Q: What chemical problem does this site pose for a binder?

A: The target, a RelE/StbE family mRNA interferase toxin from the Patescibacteria group, presents an exposed strand edge beside helices that mix aromatic side chains with acids and bases. A binder has to cover greasy surface while satisfying the polar groups around it. Every structure here, and every gain, loss or tie, is a computational estimate rather than a measurement.

Q: The target sequence is: MRLYFTSHFRRVFKQRCRKNQKLKIKIDRQIDLFQNNISHQSLRVHKLKGERINESAFWIEGNLRIVFVKDKQDLILTDIITHDEY

The starting nanobody, numbered sequentially along its chain, is: DVQLVESGGGLVQPGGSLRLSCAASGRTLSDLPNGWFRQAPGKAREFVVAIKPNGRTVDAVSLEGRFTISRDNAKNTVYLQINSLRPEDTAVYYCASQDAKRGSLLILPEDVDYWGQGTLVTVSS

The two are predicted to dock like this:
């Protein structure tokens, strides 16, 4: 599957990882796990609810998750949110 | 201590294809995250595509999969294949690399440690 980033994802990635090298490394590692096996148990993949029902999320650390959409063979990373922002 | 030299830019017609090359010296490219960025006239430098040391790639969704990064480790060279070229793809294309200690997800221009000089791609309108 081919992995894509939206411009919104890149802006949030920049904002959240500002002066936080450990988070950058953790996000990188979790994205690798996701690309290797989108159903990997440690990712805690789940569909979002309500108006975001067409989106899913996978776990990074703590309450932080990456939002994505699967479009045929493509995986599109769209956002980085906390669990409270569902 | 890393030098990146792009080549392969030029004038191309809409719908055409072009392959850019980025030859590296000083370090082995497969040990570093590498990527391509571009800067159109009057715009900020923007992310196109990147390849990690592990060979996985990430792309900008707005480019609709028309840009493909690849790496030839024997030649210490990274390529950018550009298909279905459009006038809005006119830009200077920059090869980029990052120190691996800072992570391997090279999607922000401010994370680039080593830039090439750029190669101009012009798509006729």

Does mutating the binder's aspartate 111 to glutamate, in CDR3, leave affinity intact?

A: Yes, predicted affinity is intact. The longer acid keeps the salt bridge to the target's Lys24 and also leans against that residue. The starting nanobody remains the working design.

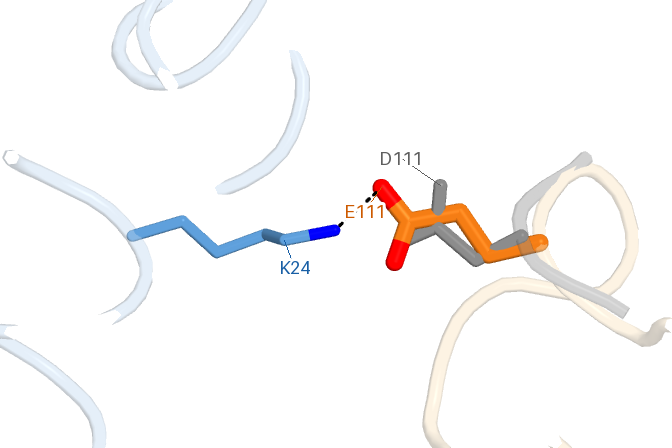
Aspartate 111 to glutamate near Lys24, with the old side chain gray, the new one orange and target residues blue. Throughout, dashed lines are the polar contacts of just the one model drawn; the text counts only contacts that most of the models share.

Q: Should I worry about leucine 108 to asparagine with aspartate 111 to serine, both in CDR3?

A: Yes, binding is predicted to worsen. Leu108 covers the target's Phe13 and Lys14, and Asp111 pairs with its Lys24. Neither small polar replacement holds a lasting contact, and the binder sits differently. Either loss could be responsible.

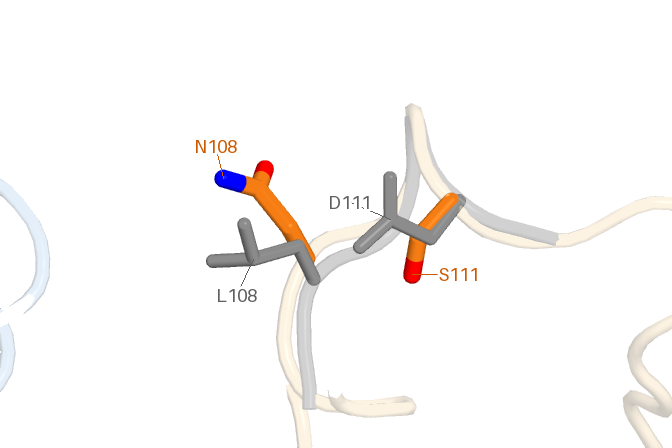
Leucine 108 to asparagine and aspartate 111 to serine, superimposed, with no target residue close enough to draw.

Q: Does arginine 56 to isoleucine, in CDR2, compromise recognition?

A: Yes, severely in the prediction, which finds no reliable binding arrangement. Arg56 rests against the target's Gln35 and Asn36 and hydrogen-bonds to the latter. A branched hydrocarbon probably suits these amides poorly.

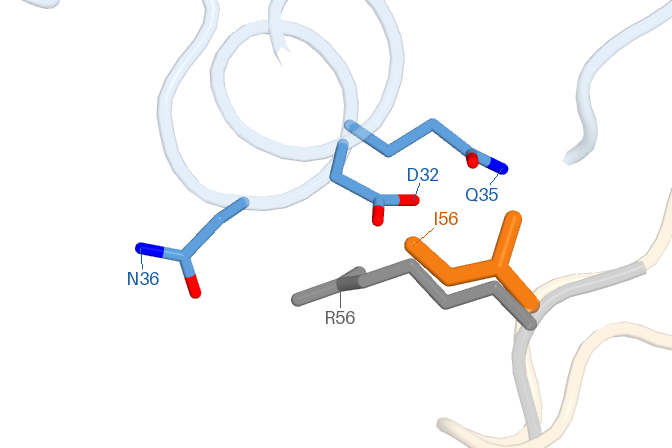
Arginine 56 to isoleucine, overlaid on the working design's complex beside Asp32, Gln35 and Asn36.

Q: Does arginine 56 to glutamate, with serine 104 to proline in CDR3, strengthen or weaken the complex?

A: It is predicted to do neither, although the binder docks differently. Glu56 lies against the target's Thr6, and Pro104 gives up serine's hydrogen bonds to its Asp28. The tie therefore says little about either residue in the original arrangement.

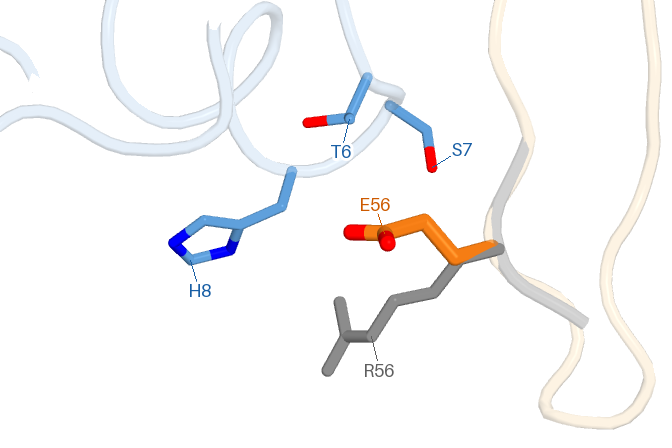
Arginine 56 to glutamate, superimposed near Thr6, Ser7 and His8.

Q: Is affinity preserved with lysine 52 to tyrosine and asparagine 54 to valine, in CDR2?

A: No, predicted affinity drops sharply, with no credible complex. Lys52 forms salt bridges with the target's Asp28 and Asp32, and Asn54 hydrogen-bonds to Asp32. Removing the charge and the amide together plausibly leaves those acids poorly partnered.

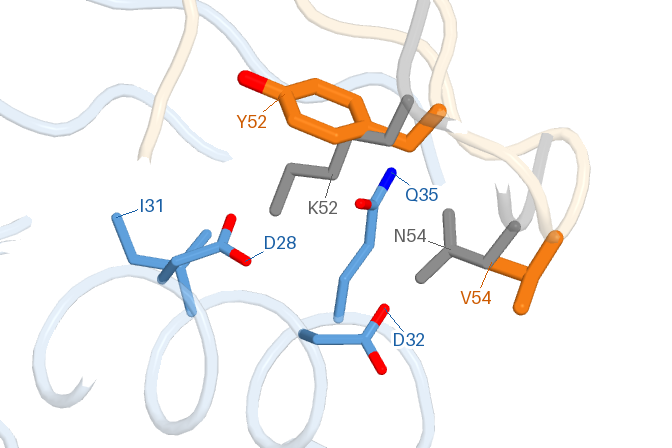
Lysine 52 to tyrosine and asparagine 54 to valine, near Asp28, Ile31, Asp32 and Gln35.

Q: Might serine 104 to glycine wreck binding?

A: No, it is expected to leave binding alone. Glycine loses the hydrogen bonds to the target's Asp28 and only grazes that helix. The binder's Leu105 also leaves Asp28, while its Asp111 settles against the target's Lys24. Serine's bonds seem dispensable.

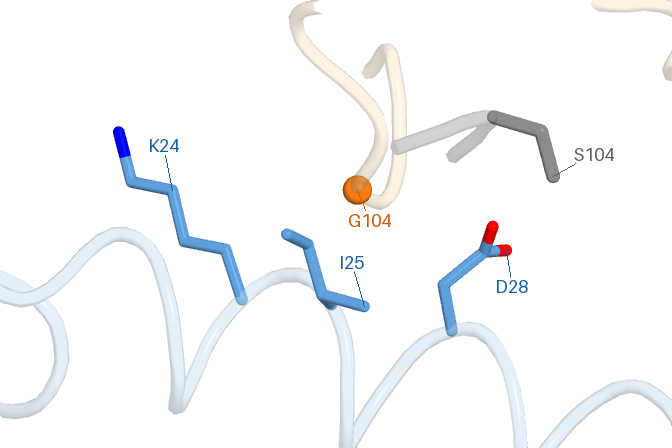
Serine 104 to glycine, superimposed near Lys24, Ile25 and Asp28.

Q: Does lysine 101 to glutamine, in CDR3, impair recognition?

A: No, modelled recognition is unaffected. The lysine has no persistent partner, and glutamine merely brushes the target's Gln21 and Ile25, so little seems at stake.

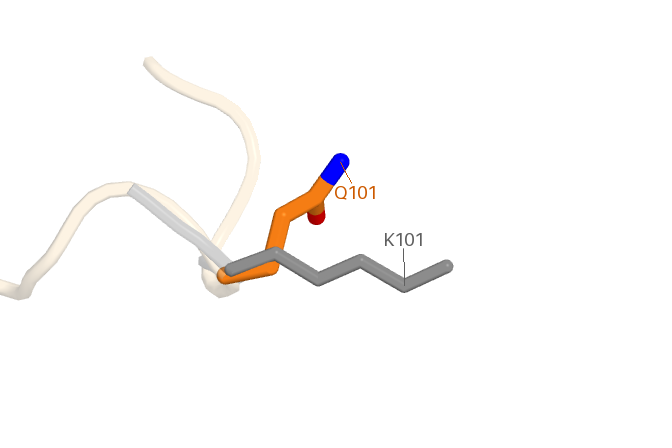
Lysine 101 to glutamine, with no target residue close enough to draw.

Q: Does leucine 105 to isoleucine, in CDR3, tighten or loosen the complex?

A: It is predicted to loosen it. Isoleucine keeps the target's Phe5 and Asp28 but trades Phe13 for Ile31, and the binder's Ser104 loses its backbone hydrogen bond to Asp28. Branching nearer the backbone may fit this aromatic patch less well.

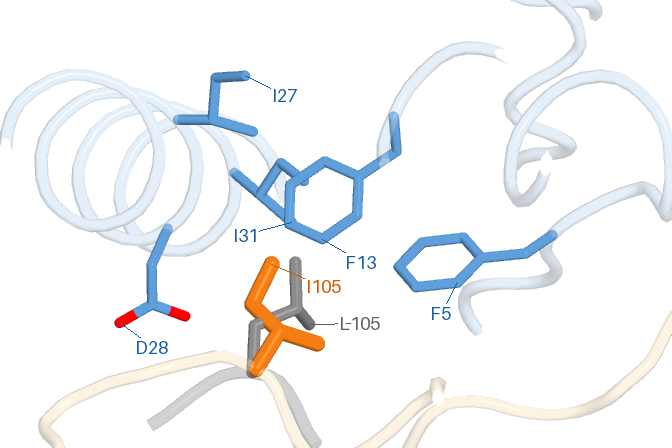
Leucine 105 to isoleucine among Phe5, Phe13, Ile27, Asp28 and Ile31.

Q: Does affinity survive valine 58 to isoleucine, in CDR2, with leucine 108 to threonine?

A: No, computed affinity falls steeply, and the binder finds no convincing placement. Val58 sits against the target's Leu3 and Phe5, where extra bulk may crowd the strand. Threonine offers less hydrocarbon to its Phe13 and Lys14. The two effects cannot be separated.

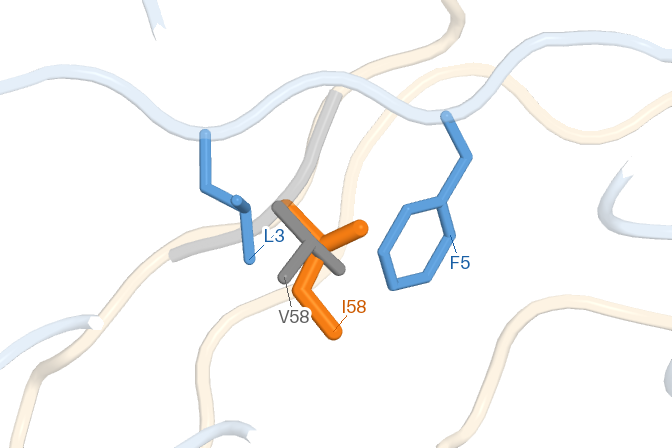
Valine 58 to isoleucine, overlaid on the working design's complex beside Leu3 and Phe5.

Q: Should arginine 102 to serine, in CDR3, concern me?

A: No, predicted binding holds steady. Arginine reaches the target's Gln21 through a backbone hydrogen bond, and serine also hydrogen-bonds to it. The long, charged side chain appears unnecessary.

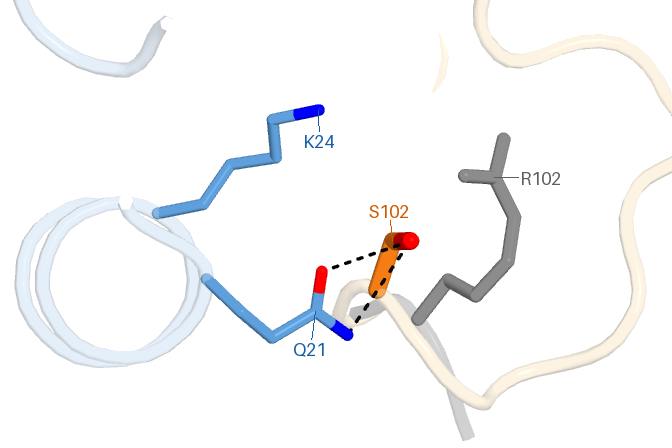
Arginine 102 to serine near Gln21 and Lys24.

Q: Does arginine 102 to threonine compromise recognition?

A: No, recognition is predicted to be much the same. Threonine simply rests against the target's Gln21, so even the hydrogen bond seems optional.

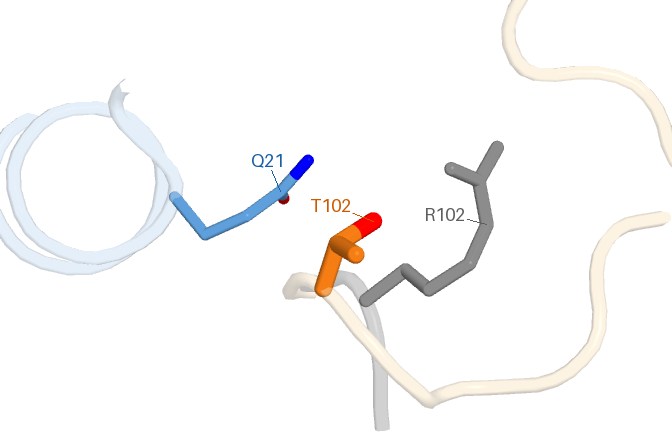
Arginine 102 to threonine beside Gln21.

Q: Do serine 104 to arginine and aspartate 111 to arginine strengthen or weaken the complex?

A: They weaken it greatly in the model, leaving no dependable arrangement. Arg111 replaces the acid paired with the target's Lys24 with a like charge, and Arg104 puts bulk where serine meets its Asp28. Repulsion, crowding or both could explain it.

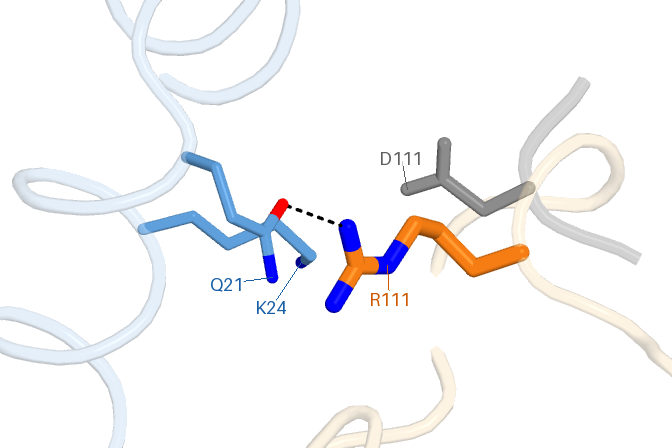
Aspartate 111 to arginine near Gln21 and Lys24.

Q: Do arginine 56 to asparagine and serine 104 to threonine leave affinity intact?

A: Predicted affinity actually increases. Asn56 keeps the contact with the target's Gln35 and the hydrogen bond to Asn36, and adds one to Asp32. Thr104 preserves serine's bonds to Asp28, though the binder's Phe47 loses touch with the target's Arg10. A compact amide may suit that polar patch, but neither mutation is tested alone. Both enter the working design.

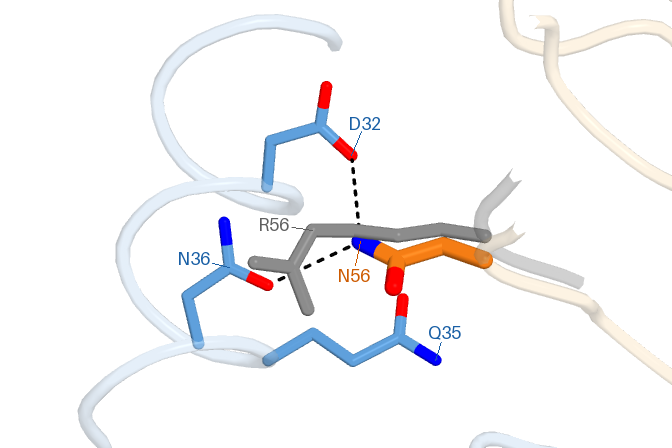
Arginine 56 to asparagine beside Asp32, Gln35 and Asn36.

Q: Should I worry about valine 58 to glycine?

A: No, it is expected to enhance binding. Glycine hardly meets the target's Leu3 and Phe5, yet contacts appear elsewhere. The binder's Phe47 regains the target's Arg10, its Gly65 backbone hydrogen-bonds to Arg2, and its Leu105 gains contact with Phe5. Removing the side chain may let the surfaces settle together. Gly58 joins the working design.

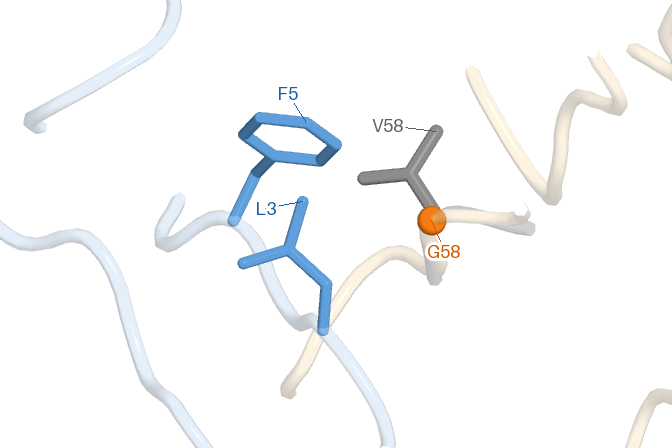
Valine 58 to glycine beside Leu3 and Phe5.

Q: Does threonine 104 to aspartate, with isoleucine 107 to glutamate in CDR3, hurt recognition?

A: Yes, predicted recognition suffers badly. In the working design, Thr104 now lies against the target's Lys24 and hydrogen-bonds to its backbone. Aspartate instead makes a backbone bond to the target's Asp28, bringing like charges close. Ile107 covers the target's Phe5, Phe9, Arg10 and Phe13, whereas glutamate keeps only Arg10 and Phe13. The binder's Leu108 also loses a contact with Arg10. Both acids look poorly placed.

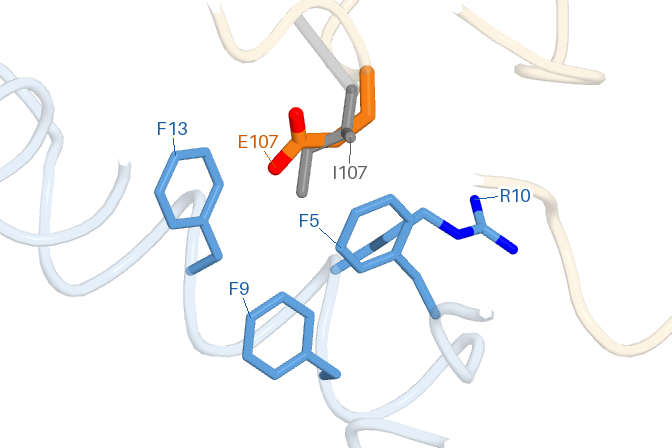
Isoleucine 107 to glutamate among Phe5, Phe9, Arg10 and Phe13.

Q: Does glycine 58 to asparagine, with aspartate 111 to glutamate, strengthen or weaken the complex?

A: It is computed to weaken it. Asn58 touches the target's Leu3 and Phe5 and hydrogen-bonds to Gln35, while Glu111 keeps the Lys24 salt bridge. However, the binder loses Gly65's bond to Arg2, Lys52's packing against Asp32 and Leu108's against Arg10. Glu111 is neutral alone in the starting nanobody, so suspicion falls on the added bulk at 58.

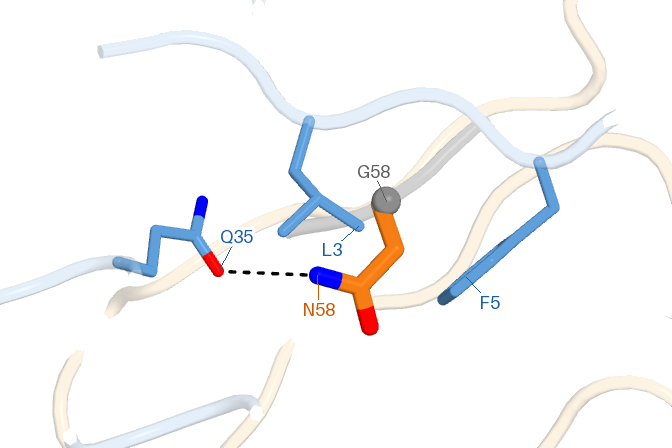
Glycine 58 to asparagine beside Leu3, Phe5 and Gln35.

Q: Does affinity hold with threonine 28 to proline, in CDR1, and isoleucine 107 to leucine?

A: Yes, predicted affinity holds. The binder's position 28 makes no lasting contact either way. Leu107 covers the same target residues as isoleucine, although its neighbour Leu108 slips off Arg10. The working design keeps Thr28 and Ile107.

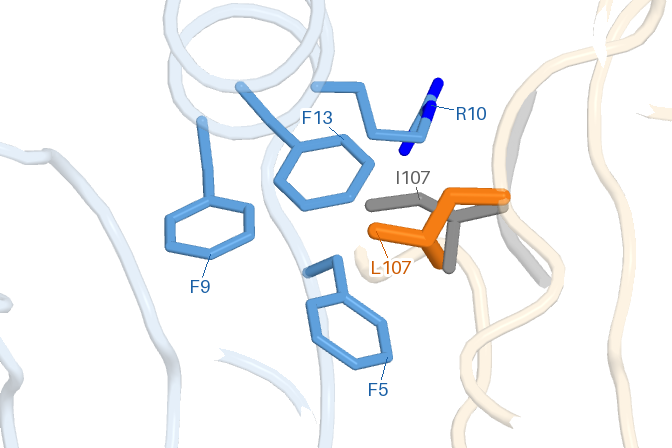
Isoleucine 107 to leucine among Phe5, Phe9, Arg10 and Phe13.

Q: Could isoleucine 107 to valine wreck binding?

A: Yes, binding is predicted to worsen drastically, with no trustworthy complex. Valine is just one carbon smaller, but it may be too short to fill the space among the target's phenylalanines, which both isoleucine and leucine reach.

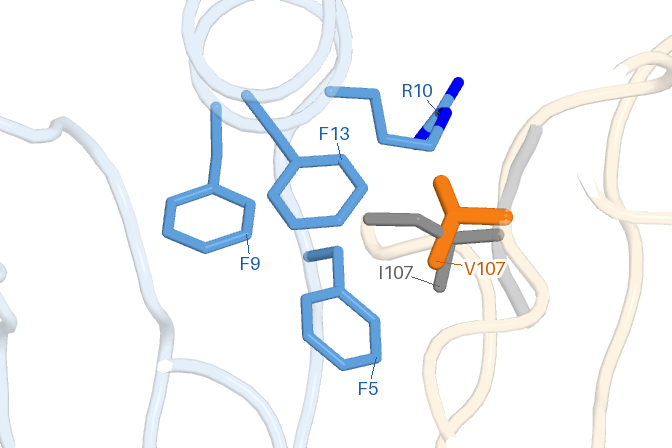
Isoleucine 107 to valine, overlaid on the working design's complex among Phe5, Phe9, Arg10 and Phe13.

Q: Do glycine 58 to proline and leucine 108 to isoleucine compromise recognition?

A: Yes, modelled recognition declines. Pro58 presses against the target's Phe5, and Ile108 retains leucine's contacts with Arg10, Phe13 and Lys14. The binder's Arg102 gains a backbone bond to Lys24, but its Phe47 leaves Phe5, Lys52 stops packing against Asp32, and Asn56 loses its bond to Asn36. Proline may distort CDR2, though isoleucine could contribute.

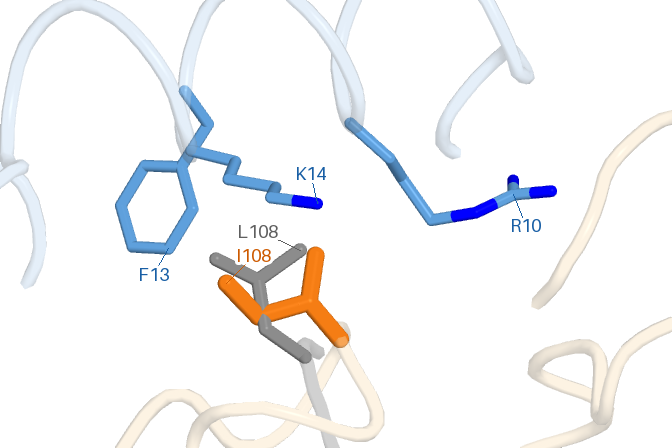
Leucine 108 to isoleucine beside Arg10, Phe13 and Lys14.

Q: Which design comes out best overall?

A: The one combining arginine 56 to asparagine, valine 58 to glycine and serine 104 to threonine. It is predicted to bind far better than the starting nanobody, with a confidently modelled interface.

Its sequence is: DVQLVESGGGLVQPGGSLRLSCAASGRTLSDLPNGWFRQAPGKAREFVVAIKPNGNTGDAVSLEGRFTISRDNAKNTVYLQINSLRPEDTAVYYCASQDAKRGTLLILPEDVDYWGQGTLVTVSS

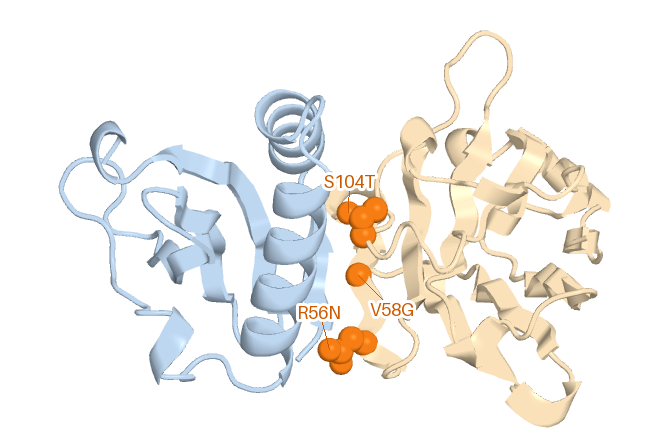
The final complex, with the target pale blue, the binder pale orange and the side chains that differ from the start as orange spheres.

Q: What does this target want from a binder?

A: The predictions favor substantial hydrophobic side chains against its aromatic patch: leucine at binder positions 105 and 108, and isoleucine or leucine at 107. Along the target's strand, the binder's Asp59 and Val61 pair backbone to backbone with Leu3 and Phe5, though neither is varied here. Glycine is favored just before them, at 58.

Around that core, the predictions favor complementary polar groups. The binder's Lys52, Asn54 and Asn56 face the target's Asp28, Asp32 and Asn36, while acids at 110 and 111 meet its Lys14 and Lys24. A small uncharged residue suits 104, and 101 and 102 appear tolerant.

They disfavor isoleucine at 56 or 105 and valine at 107. On the evidence of paired mutations, it also seems best to avoid bulk at 58, polar residues at 107 or 108, and like charges facing the target's Asp28 or Lys24.